The starting design was a nanobody set against a putative bacteriocin transport accessory protein from Streptococcus, possibly a single domain of it. Every structure and binding outcome described here came from computation, not from measurement.

Target sequence: MSSFEESVAQFKEVTAKELSEKLANKEDLVAFIGRPTCPYCQRFVPKLANVIKEESIAVYYLNSGNLEDQSQIMALRNKYDVPTVPGLLVSKAGETKVVCDSSVTEPFISSFIKG

Starting nanobody: QVQLVESGGGLVQAGGSLRLSCAASGSVSSFAYVGWYRQAPGKQREVVATSAFDEPLYYADSVKGRFTISRDNDKNTVDLQMNNLKPEDTADYYCRALPFGSHSTRDSYWGQGTQVTVSS

Residues are numbered sequentially along each chain, not by an antibody scheme. The nanobody formed salt bridges from D54 to target R35, from E55 to target R35 and R77, and from R96 to target D81. CDR2 residue Y58 lay against target helix residues M74 and N78, and framework V47 also met N78. Y33 in CDR1 covered target loop residues P83 and T84, while T105 in CDR3 rested on P83. Each step mutated the nanobody's best design so far, called the reference.

The first step, L98->I + H103->W, was predicted to be neutral. Both positions are in CDR3. I98 settled against target P83, which leucine had only grazed, and W103 traded faint contact with target C100 and D101 for packing on T84. The added packing brought no clear benefit, and the reference stayed.

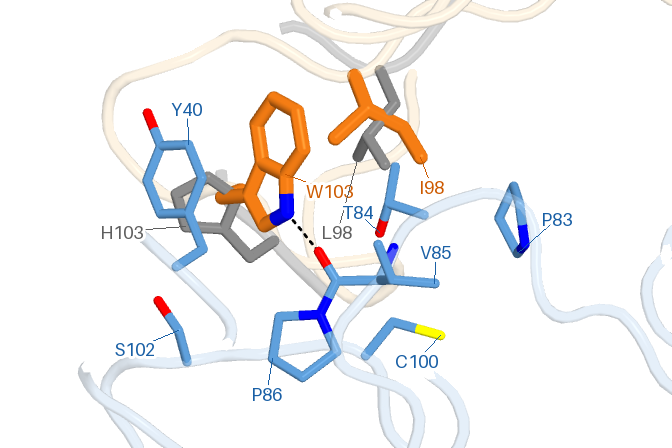
H103->W and L98->I near target P83, T84 and C100, with old side chains gray, new ones orange and target residues blue. Each close-up shows one of several predicted models, with close polar atoms joined by dashes; the text follows the consensus of the predictions, so the two can differ.

T50->S + A52->Y + Y58->F + R96->Y was expected to reduce affinity sharply. The variant had no reliable pose, so its contacts could not be read. Tyrosine at 96 could not keep the salt bridge to target D81, a plausible cost, although the three CDR2 mutations may have contributed.

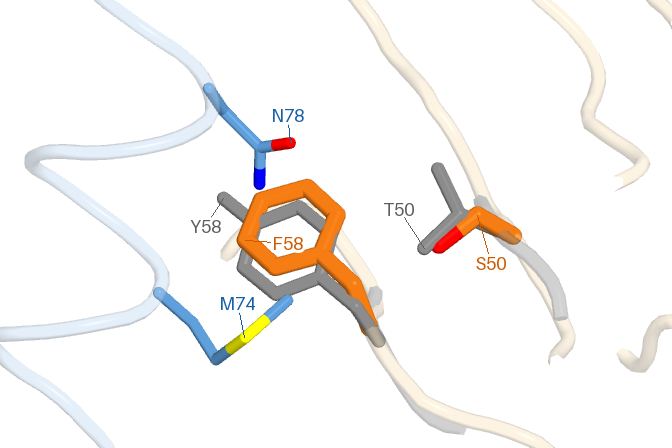
Y58->F and T50->S, laid onto the earlier pose, with target M74 and N78.

L98->T + H103->R was computed to be highly unfavorable, again without a dependable pose. The old residues had only brushed the target, L98 at P83 and T84 and H103 at C100 and D101, so lost contacts did not explain the result.

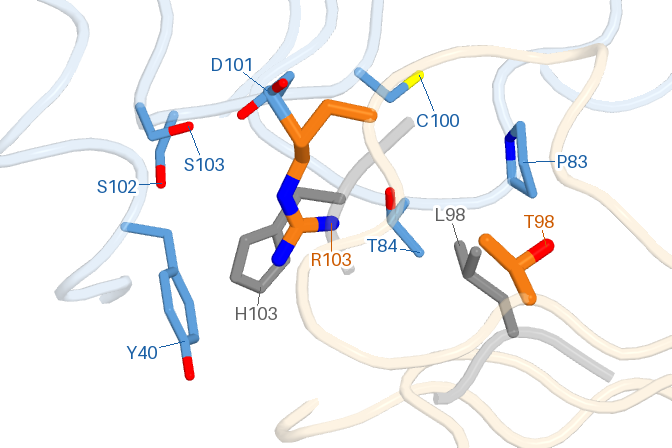
H103->R and L98->T near target P83, T84, C100 and D101.

Y33->G + L98->I + S104->K + T105->Q was predicted to be deleterious. G33 lacked the ring that had covered target P83 and T84, and Q105 left P83 to skim target V99 and C100. I98 packed on P83 and K104 just reached target D101, but these apparently did not make up for the losses.

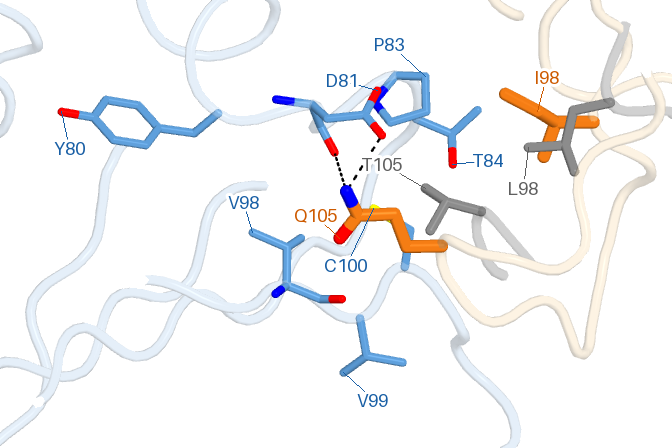
T105->Q and L98->I with target P83, T84, V99 and C100.

Y58->W + T105->P was expected to enhance affinity greatly, and became the reference. Where threonine had met only target P83, P105 nestled against D81, P83, V98 and C100. Binder H103 also gained a backbone-to-backbone hydrogen bond with target C100. W58 kept target M74 but lost N78. The contacts pointed to proline, whose compact ring may both fill this site and steady CDR3, though the two mutations were not separated.

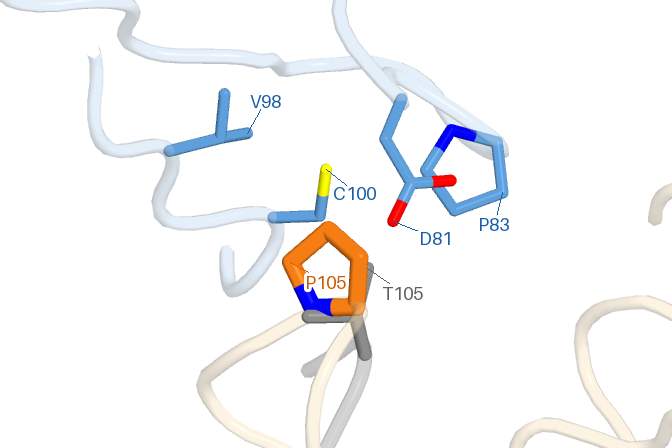
T105->P with target D81, P83, V98 and C100.

F53->H + W58->Y + P99->L + H103->R was computed to be favorable and was carried forward. R103 retained the backbone bond to target C100, turned histidine's hydrogen bond with D101 into a salt bridge, and lay against target V99, V104 and F108. Arginine suits such a site because its long stem can cover nonpolar groups while its tip meets an acid. Its earlier poor showing had come alongside T98 and without P105, suggesting that context mattered. H53 still packed on target Y40, the restored Y58 held target M74, and L99 made no lasting contact.

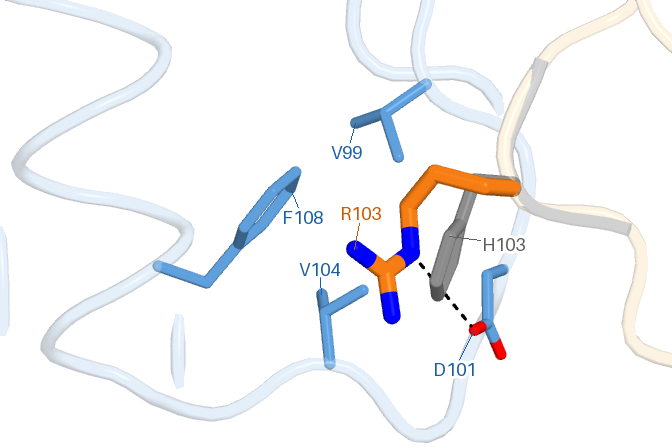
H103->R with target V99, D101, V104 and F108.

For R103->V + P105->W, the prediction was strongly deleterious, and no trustworthy pose emerged. Valine could supply neither arginine's reach nor its charge, and tryptophan may have been too large for proline's place among target D81, P83, V98 and C100.

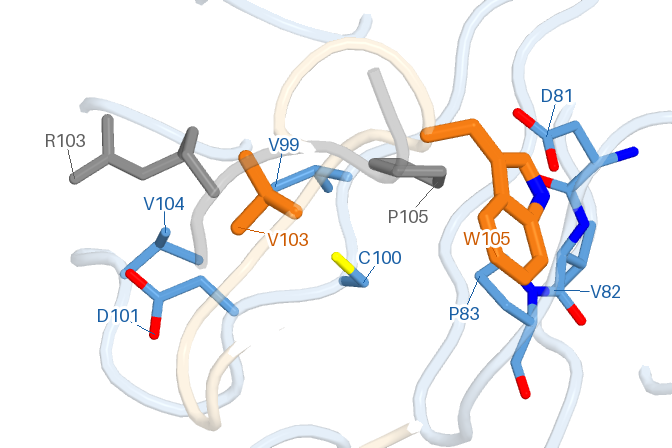
P105->W and R103->V, laid onto the earlier pose, with target D81, P83, C100 and D101.

G101->R + S102->N + S104->D was expected to leave affinity essentially unchanged. R101 and N102 gave up slight contacts near target D101, while D104, unlike the loosely touching serine, packed on target V99 and hydrogen-bonded to the C100 backbone. The pose shifted, bringing binder P56, L98 and R103 onto target Q70, P83 and Y40, respectively, but parting binder Y33, F100 and R103 from target T84, Y40 and V99. Gains and losses seemed to cancel, and the reference was kept.

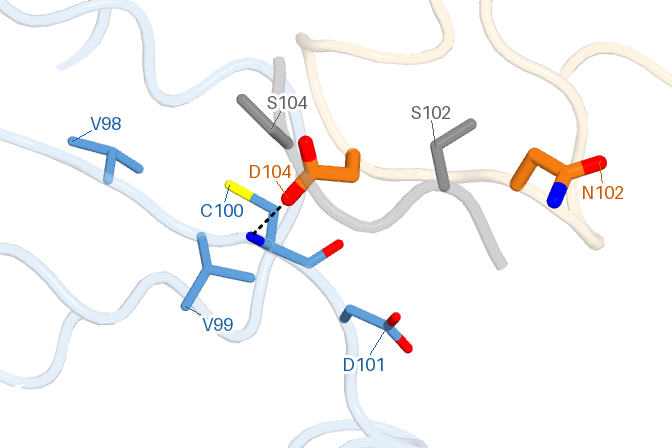
S104->D and S102->N with target V98, V99, C100 and D101.

D54->N + P105->Y was predicted to be highly deleterious, and the variant could not be placed with confidence. Uncharged N54 could not preserve the salt bridge to target R35, and a large aromatic ring again replaced the well-fitted proline. Either could have been responsible.

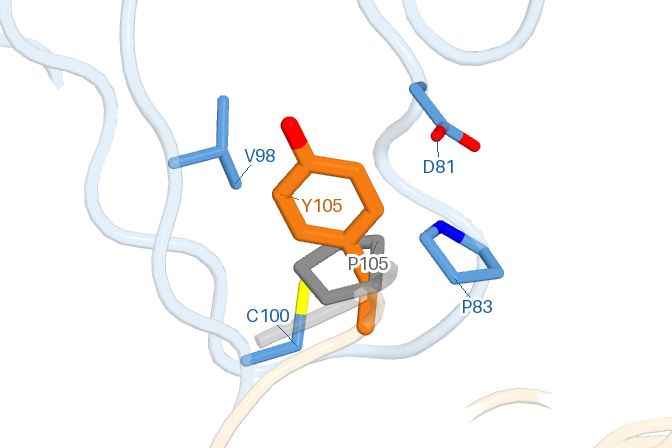
P105->Y with target D81, P83, V98 and C100.

A large reduction in affinity was expected from S102->P + R103->N. P102 packed on target S103, but the short N103 made only a backbone hydrogen bond, now to target D101 rather than C100. Losing arginine's salt bridge and nonpolar packing probably outweighed the new contact.

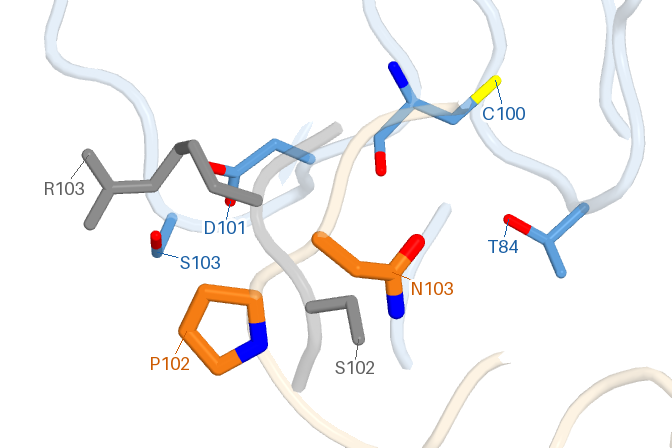
R103->N and S102->P, with the old binder laid onto the new pose, near target C100, D101 and S103.

Y58->W + G101->N + S104->A was computed to be very unfavorable. W58 added target N78 to its contact with M74, while N101 and A104 made little or no contact. Binder R103, though unmutated, came away from target V99, V104 and F108. Since W58 had been part of an earlier improvement, a disturbed CDR3 was the likelier cause.

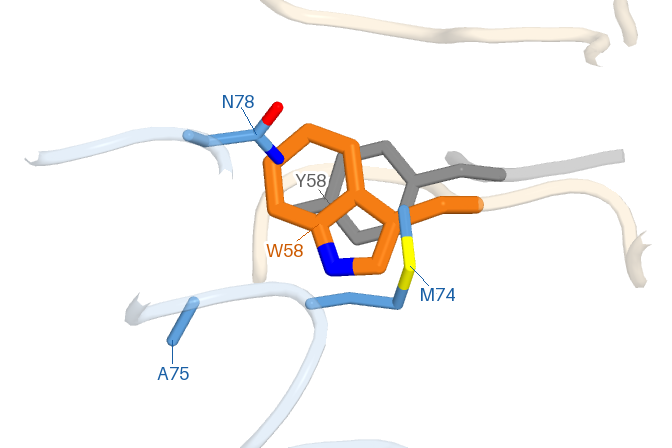
Y58->W with target M74, A75 and N78.

S102->F + R103->Y was predicted to be markedly deleterious. F102 found no stable partner, and Y103 merely leaned on target D101, without arginine's salt bridge, backbone bond or nonpolar contacts. Binder P105 also lost target C100. Aromatic bulk appeared to be no substitute for a long, flexible side chain.

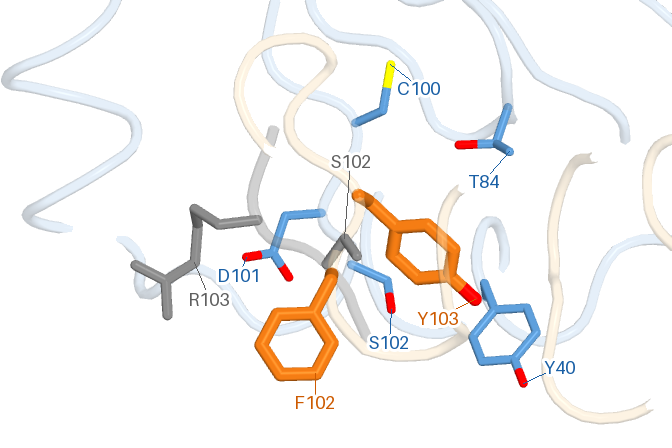
R103->Y and S102->F, with the old binder laid onto the new pose, near target T84, C100 and D101.

G101->I + S102->L was expected to reduce affinity substantially. The old residues had hardly touched the target and the new ones made no persistent contact, yet binder R103 lost target V99, V104 and its salt bridge to D101. These hydrophobic side chains may have reshaped the loop that presents the arginine.

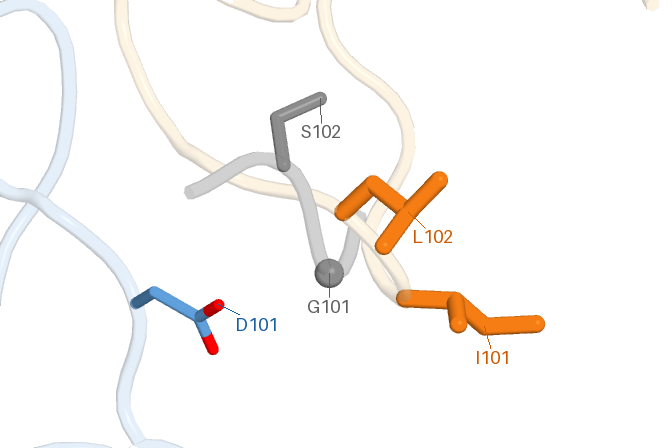
S102->L and G101->I beside target D101.

E55->D + R103->Q was computed to be unfavorable. D55 formed salt bridges with both target R35 and R77, where the reference's glutamate bridged only R77. Q103 kept the backbone bond to target C100 and packed on D101, but lacked the charge and the contacts with V99, V104 and F108. The cost therefore more probably lay at position 103.

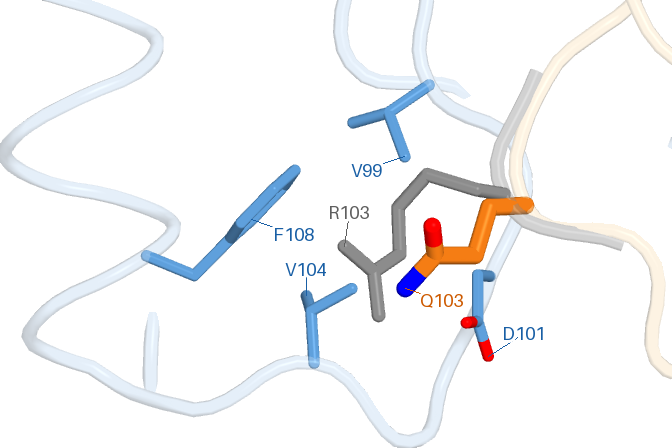
R103->Q with target V99, D101, V104 and F108.

With A52->L + D54->T + S104->W, affinity was expected to fall steeply. L52 gained packing on target P83, and W104 made extensive new contacts with target D81, P83 and C100. However, T54 lost both the salt bridge and the hydrogen bond to target R35. Binder R103 lost its backbone bond to target C100, and binder Y33 and F100 left target T84 and Y40. The new contacts seemed to come at the expense of established ones.

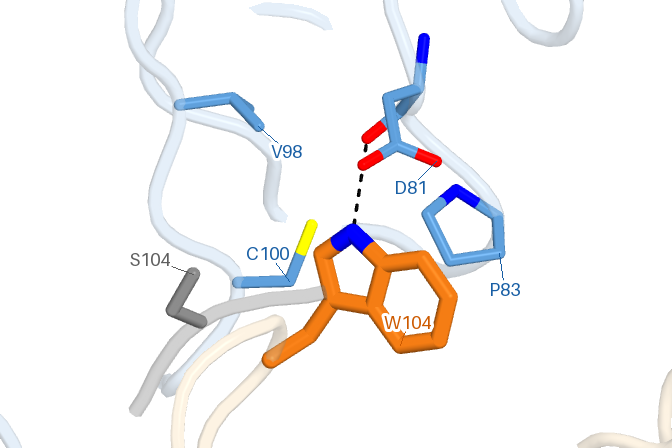
S104->W with target D81, P83, V98 and C100.

A32->P + P56->Y + S104->N was predicted to be severely deleterious. Y56 reached target L67, while P32 and N104 remained at the fringe of the interface. The likely damage was indirect: binder D54 lost its salt bridge to target R35, binder F100 left target Y40, and binder R103 lost its backbone bond to target C100.

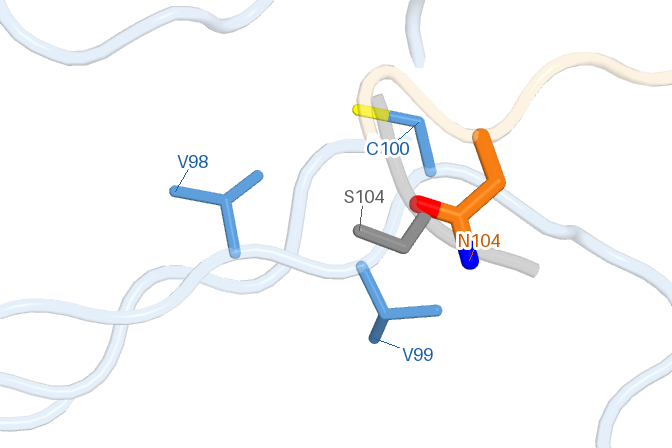
S104->N with target V98, V99 and C100.

A32->K + Y33->F + H53->V was predicted to be beneficial and became the reference. Alanine had scarcely reached target T84, whereas the long K32 packed on it and hydrogen-bonded to the backbone of target C100. F33 still covered target P83 and T84, suggesting that the hydroxyl was dispensable, and V53 kept target Y40. Binder F100 left Y40, and binder R103 now packed on target D101 without a salt bridge, so that charge pair appeared not to be essential. Lysine made the clearest new contacts, but was not tested alone.

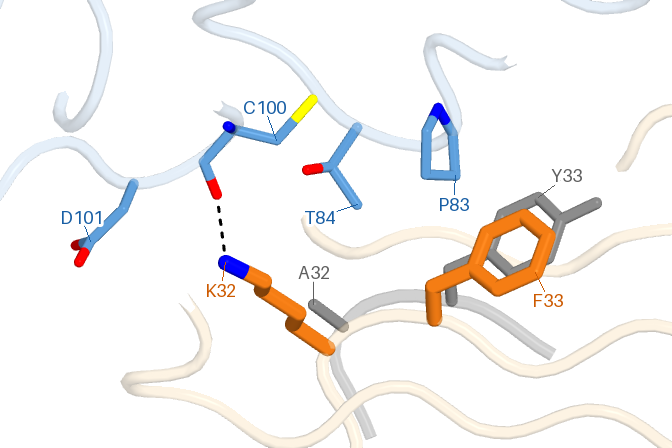
Y33->F and A32->K with target P83, T84, C100 and D101.

This design was the best overall, with a confidently modelled interface and an expected affinity far above that of the start. It carried A32->K + Y33->F + F53->V + P99->L + H103->R + T105->P.

Final nanobody: QVQLVESGGGLVQAGGSLRLSCAASGSVSSFKFVGWYRQAPGKQREVVATSAVDEPLYYADSVKGRFTISRDNDKNTVDLQMNNLKPEDTADYYCRALLFGSRSPRDSYWGQGTQVTVSS

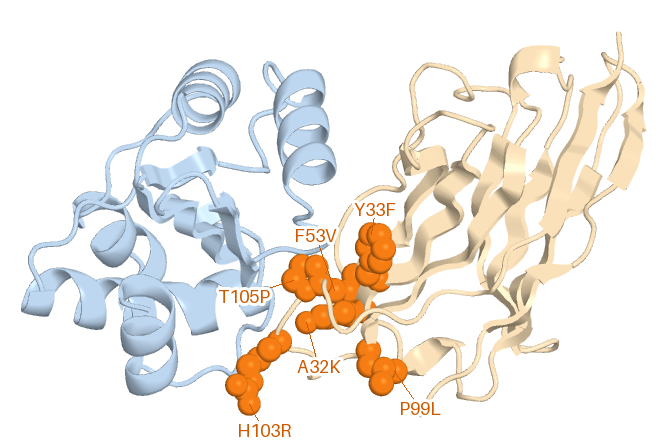
The final complex, with the target pale blue, the binder pale orange and side chains that differ from the start as orange spheres.

For this target, the predictions favored a compact proline at binder position 105, against target D81, P83 and V98, and a long arginine at 103, bonded through its backbone to target C100 and lying along D101, V104 and F108. In CDR1 they favored an aromatic ring at 33 over target P83 and T84, with lysine at 32 reaching the C100 backbone. The best designs kept acids at binder 54 and 55 facing target R35 and R77, R96 facing target D81, and an aromatic residue at 58 on target M74. Binder position 53 accepted several side chains against target Y40.

The predictions disfavored variants that put large aromatics at binder 105, replaced R103, removed the ring at 33, neutralized 54 or 96, or placed bulky hydrophobic residues at 101, 102 or 104. Because mutations always came in groups, these preferences remain inferences, but added contacts were generally of little predicted value when they displaced the ones already holding CDR3 to the target.